Q: Which surface of the target, the flagellar protein FlhE from Enterobacterales, does this 75-residue minibinder cover?

Target: MILPKLTAISLLLSPLLACAASGGGWNGYSVGGTLHMGKQELVSRPLQPNLPPHGRIHRIAWQITLLRPQPAGLKIKLCSQQRCLPLSSLSGRLEVHNTFLARGPFYFVYYVGTPGRLSNPMTVVKNELSITYKFE

Starting binder: GLPVFPPGASPEQKAIALAYARARAAEDDDDLPFLARASPGGAVTIWRYDPNDEEDEDEPEEYRAFRRFLRRLRR

The two are predicted to dock like this:
């Protein structure tokens, strides 16, 4: 008893579209500006994708590059849709479920509570954001 | 809040300042007046009038002038 060989079709169907995606991601960056005084908020240029996704945010990752060492007492927030998420460091990753719409726009906000002129102005050379989201 | 913009702010910078002022008002449940200033790269700095902050010391003159302006509006 000899079984026929049915190999030809299965060879070309391996893709089965193995790259199926239930979501996606986008990233962006901007120059963050310069903070010269305490008790002011520095608001970066908003980041958003060229083609806004329809989806719920899943993860964020960020990286902030300063020209000089960060001032003592620096507070950082990531804001979108009238909500802000405090960030505890210049870089990191967080899982954030349903906090924001993935489409943005998102912007960073920087603040130092020390009154008066900063002895060393804080220049944000770049603030980078990566968003991972799931389709609705 | 009551926005005050320096000369030369772009429409985009004004929109950023207003969007953030709205977010702060919602977060703090208040609508404090603010000054906004253009920053390089399209960023904006915002100073919000907070009646709970101390006002003396080396405070810049534009803040003092803004505070005087706000008092005059309260007639």

A: It covers a patch of strands and their neighboring loops. The binder's third strand pairs with the target's backbone at E41 and V43, while its first helix lies across target V43, K77, Y107 and V109. All structures and outcomes here are computed by a model, plausible but unverified by measurement.

Q: Take the starting binder as the baseline. Would editing it with E12D, R22K and R24G hurt binding?

A: No, likely no real effect is the prediction. In the first helix, position 12 stays clear of the target and 22 still grazes target Q82. Glycine at 24 loses a salt bridge to target E41 but also removes a positive charge near target K77, so the effects may cancel.

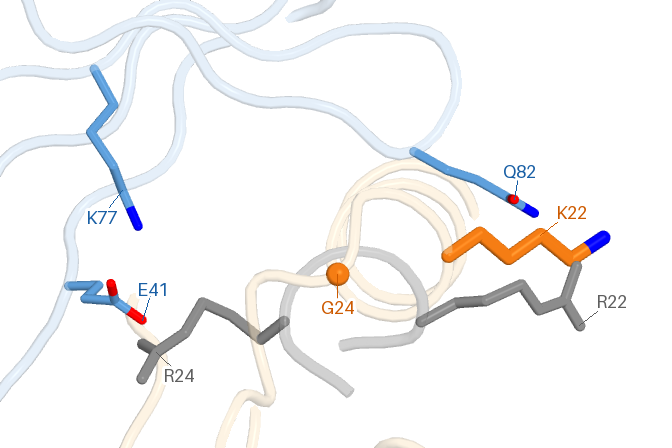
R24G and R22K near target E41, K77 and Q82, with old side chains gray, new ones orange and target residues blue. The close-ups each come from a single predicted structure, whose polar contacts are dashed; the text counts only contacts that most of the models share.

Q: After A26F, S39G, R48Q and D53E, does binding go down?

A: Yes, it is predicted to go down. Binder F26 gains packing on target Q82, but glycine in the second strand cannot keep S39's hydrogen bond to the target's T34 backbone. Binder E27 also loses its salt bridge to target K77. Positions 48 and 53 hardly engage either way, and no single edit can be blamed.

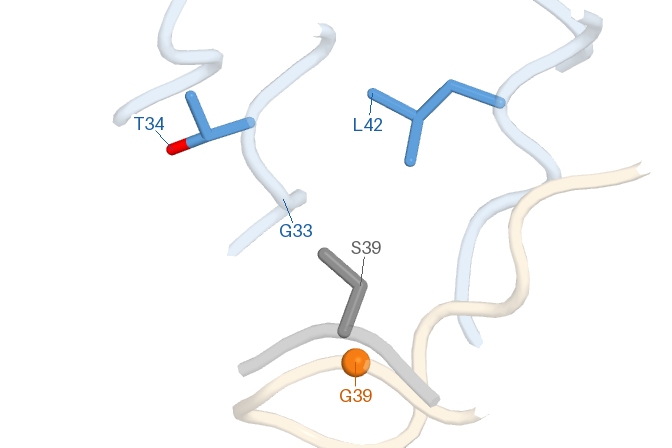
S39G beside target G33, T34 and L42.

Q: Suppose A23N, P40I and E57G were present. Would this be a poorer binder?

A: No, it should be about as good in the model. Binder N23 adds hydrogen bonds to target Y107 and the Q82 backbone, I40 rests on target V31 and G33, and 57 stays free. Binder Y20 loses contact with target K77, Y107 and V109, perhaps offsetting those gains.

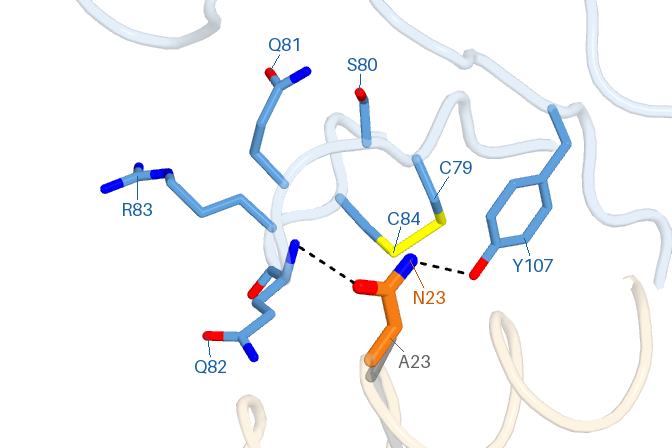
A23N with target C79 through C84 and Y107.

Q: Would I16W, Y20F and R24L hurt?

A: Yes, they are predicted to hurt. Along the first helix, W16 trades target V43 for R45, F20 lacks the hydroxyl that bonds to target E41 and K77, and L24 cannot form the salt bridge to E41. Leaving those target charges with fewer polar partners is a plausible cost.

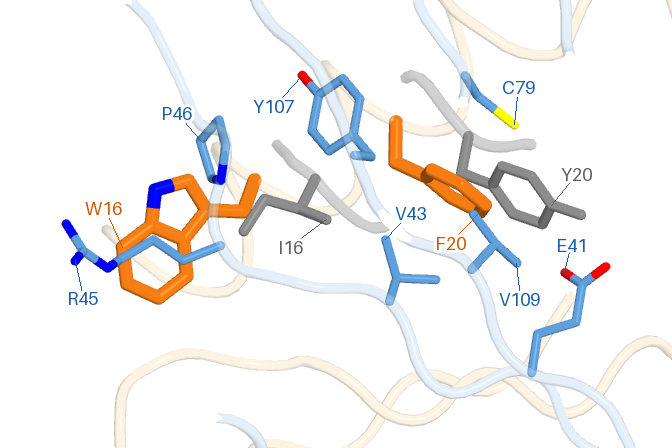
Y20F and I16W near target E41, V43, R45, P46, Y107 and V109.

Q: With R22Y, R48L and E57Y, does binding drop?

A: Yes, predicted binding drops. The binder's Y22 leans on target Q82, where arginine only brushed it, while 48 and 57 remain largely unengaged. The cost may be indirect, since binder Y20 and S39 lose hydrogen bonds to target K77 and T34, respectively.

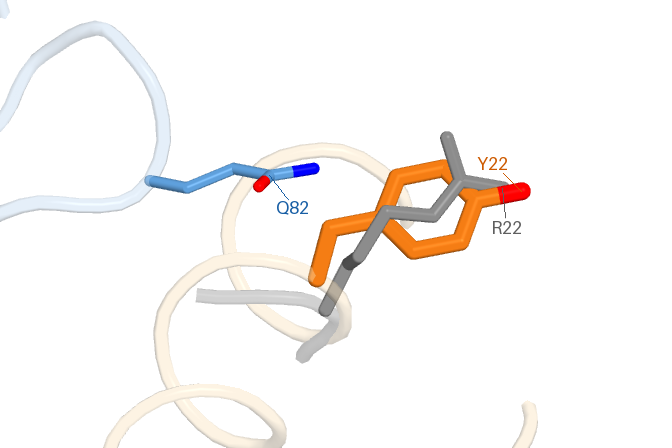
R22Y beside target Q82.

Q: Would E12W make it a poorer binder?

A: No, it is expected to be about as good. This previously idle helix position now lies against target P46 and P105, natural partners for an aromatic ring. But binder I16, S39 and T45 lose contacts, possibly canceling the benefit.

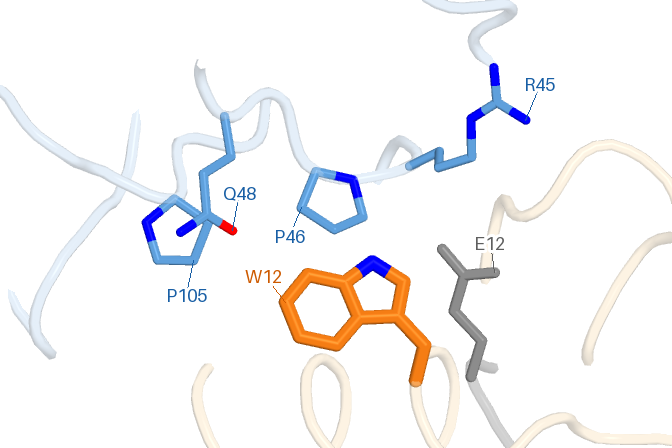
E12W near target R45, P46, Q48 and P105.

Q: Would P40K hurt?

A: No, the model suggests no real effect. Like the proline, this loop lysine only skims the target around G33. Binder E27's salt bridge to target K77 disappears, which suggests it is dispensable.

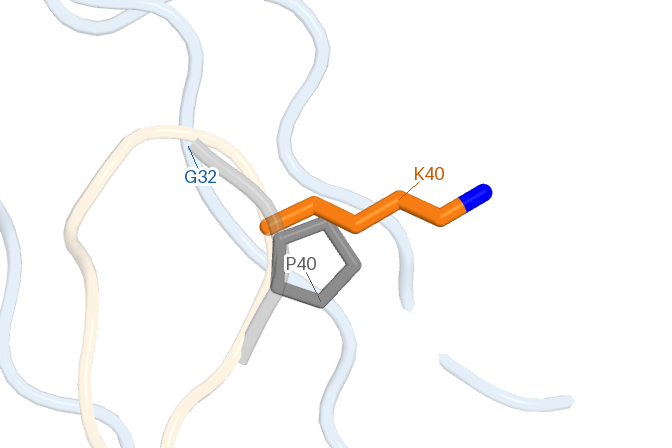
P40K beside target G32.

Q: After W47E, does binding go down?

A: Yes, the prediction goes down. The third-strand tryptophan rests on target Q40. Glutamate keeps that contact and adds a hydrogen bond, but binder S39 and T45 lose their hold on target T34 and L42. Those losses are tolerated with E12W, so the missing aromatic ring may matter more.

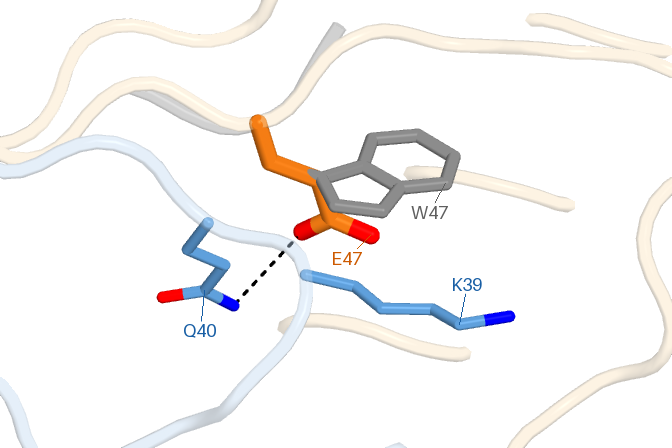
W47E beside target K39 and Q40.

Q: Suppose E12L, E27D, V44A and R48Y were present. A poorer binder?

A: Yes, a poorer one, as modelled. Binder L12 stays free, D27 keeps the salt bridge to target K77, and Y48 gains a hydrogen bond to target E41. A44 still pairs with target V43, but alanine favors strands less than valine. That may loosen the fit, as binder I16, Y20 and A23 all lose contacts.

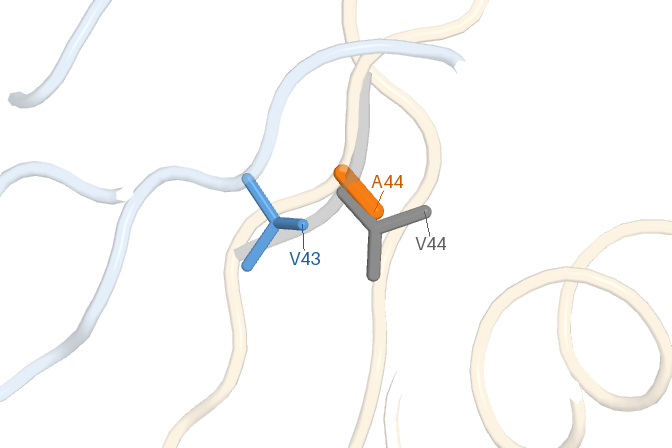
V44A beside target V43.

Q: Would R37I, P40Y, T45V and P60F hurt?

A: No, little change is predicted. Binder Y40 spreads over target G32, G33 and T123, and V45 reaches target Q40 as well as L42. Against that, F60 gives up proline's packing on target M37, while 37 in the binder touches nothing steadily. The trade appears even.

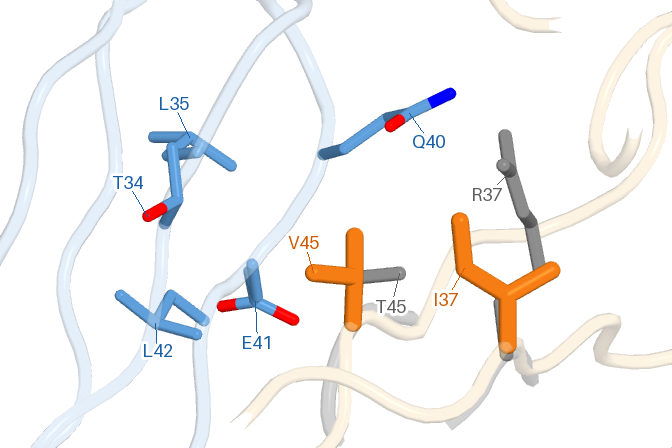
T45V and R37I near target T34, L35, Q40, E41 and L42.

Q: With I46F, W47Y and R48W, does binding fall?

A: No, predicted binding stays level. In the third strand, F46 keeps the backbone bond to target E41 and the packing on V43. Y47 lets go of target Q40, while W48 gains a hydrogen bond and packing with E41, which may compensate.

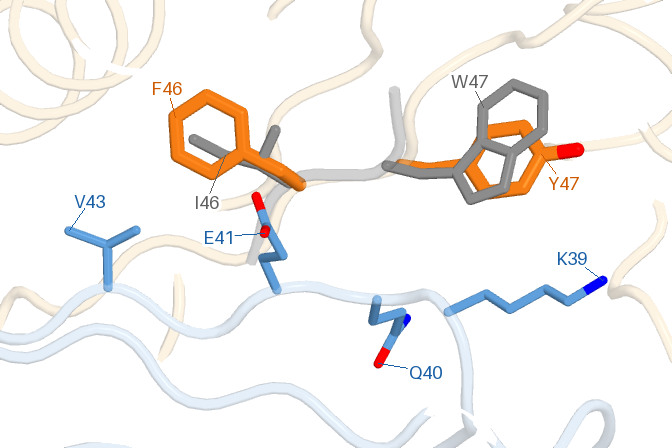
I46F and W47Y near target K39, Q40, E41 and V43.

Q: Would A19V, R22V and G41L leave a poorer binder?

A: Yes, a poorer one is expected. The new side chains settle against target Y107, Q82 and G32, respectively, where the old ones made only glancing contacts. Yet binder I16, Y20 and S39 lose interactions. The added bulk, or a loop deprived of its flexible glycine, may shift the fit.

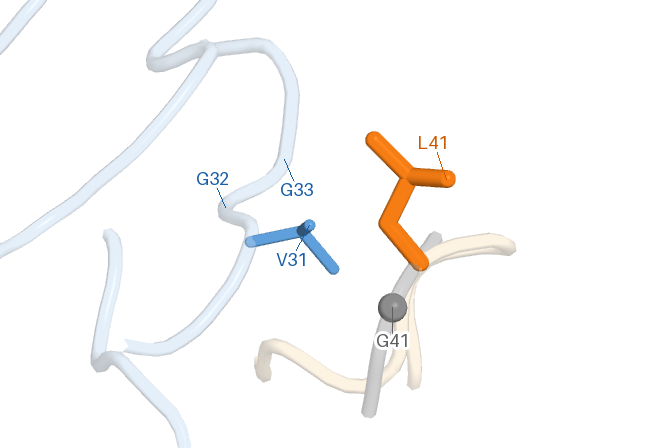
G41L beside target V31, G32 and G33.

Q: Nothing has replaced the starting baseline so far. Would A19R hurt?

A: No, it is actually predicted to help, and this design becomes the baseline. Alanine grazes target Y107, and the longer arginine also reaches P105, though only lightly. Binder A43 gains packing on target S44. The edit stands alone, so it earns the credit, but these contacts do not clearly explain why.

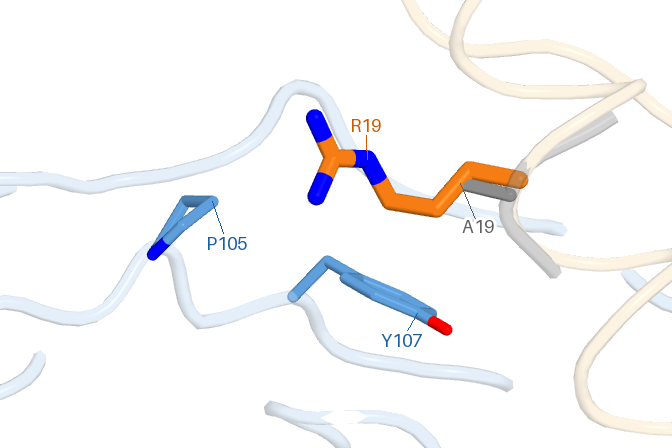
A19R near target P105 and Y107.

Q: After adding P6A, I16Q, S39L and W47F, does binding go down?

A: No, predicted binding goes up, and all four edits carry forward. Binder Q16 keeps isoleucine's packing on target V43 and P46, adds Y107, and hydrogen-bonds to the target's S44 backbone. Glutamine seems suited to a spot mixing nonpolar surface with exposed backbone. L39 gives up the bond to target T34, F47 only brushes target K39 and Q40, and 6 stays free. Q16 is a plausible contributor, though not isolated.

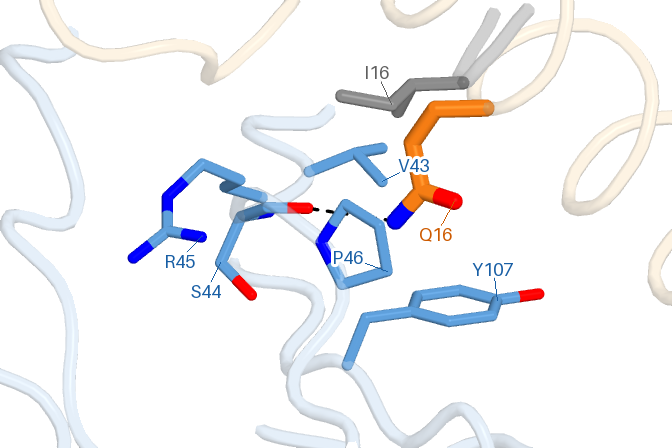
I16Q with target V43, S44, R45, P46 and Y107.

Q: Suppose A9L, D30E and A43S were added. A poorer binder?

A: No, a better one in the model, and it is the new baseline. Loop positions 9 and 30 stay off the target. In the third strand, A43 rests on target S44, whereas serine's hydroxyl bonds to the backbone of target V31 and G32. Binder E54 and D56 also engage target K39. These polar links may explain the gain, but the three edits share the credit.

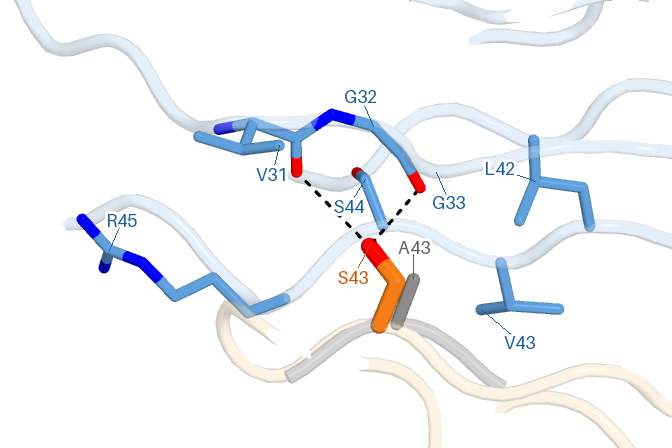
A43S with target V31 through G33 and L42 through R45.

Q: Would R19Y, Y20F and E54Y hurt this baseline?

A: Yes, they are predicted to hurt. Binder Y19 leaves target Y107 for Q82, and Y54 loses the loop's backbone bond to target K39. F20 keeps much of its packing but forfeits the hydrogen bonds to target E41 and K77, so nonpolar contact alone may be insufficient there.

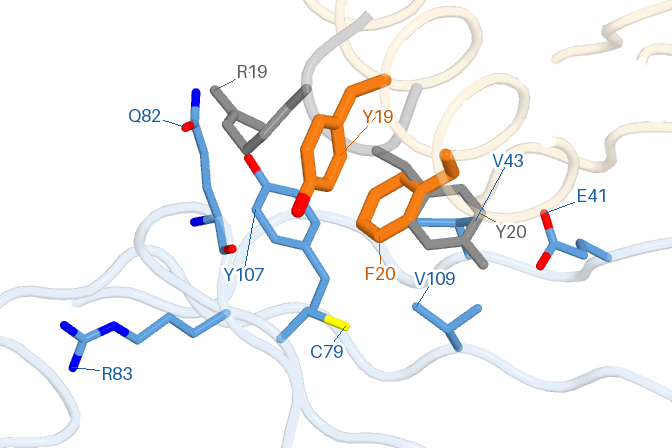
Y20F and R19Y near target E41, V43, Q82, Y107 and V109.

Q: With Y20F, I46L, E54L and D56H instead, does binding go down?

A: Yes, it is expected to go down. Binder L46 preserves the strand pairing, but F20 again lacks its hydrogen bonds. L54 and H56 both release target K39, with histidine resting on target R117 in place of aspartate's salt bridge. Losses in both helix and loop could contribute.

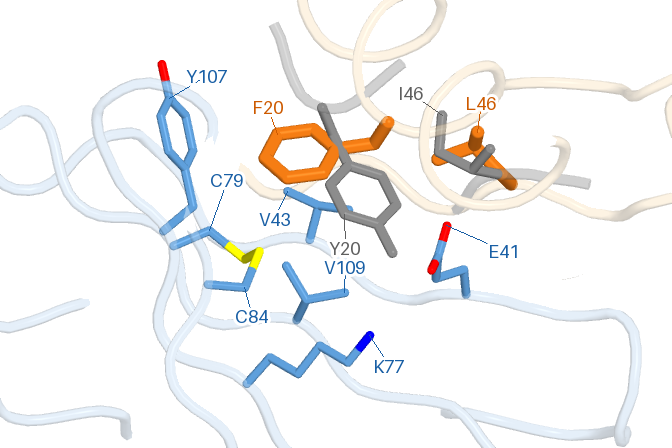
Y20F and I46L near target E41, V43, K77, Y107 and V109.

Q: Which design is best overall?

A: The one carrying P6A, A9L, I16Q, A19R, D30E, S39L, A43S and W47F. It is predicted to bind far better than the start, with a confidently modelled interface.

Final binder: GLPVFAPGLSPEQKAQALRYARARAAEDDEDLPFLARALPGGSVTIFRYDPNDEEDEDEPEEYRAFRRFLRRLRR

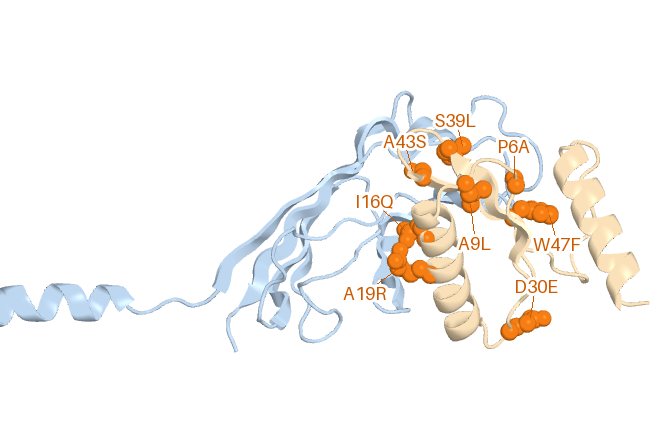
The final complex, with the target pale blue, the binder pale orange and side chains that differ from the start as orange spheres.

Q: What does this target want from a binder?

A: The predictions favor a strand paired to target E41 and V43 through binder positions 46 and 44, with a small hydrogen-bonding residue at 43 and an aromatic one at 47. On the helix, they favor glutamine at 16, arginine at 19 and tyrosine at 20, whose ring covers target V43, Y107 and V109 while its hydroxyl meets E41 and K77. An acidic residue at binder 56 suits target K39. The helix salt bridges from 24 and 27 look more negotiable.

The predictions argue against glutamate at 47 and against Y20F, which fares worse every time, though always alongside other edits. Extra bulk at binder 12 or 40 brings no predicted gain, and new contacts count for little when they displace existing ones.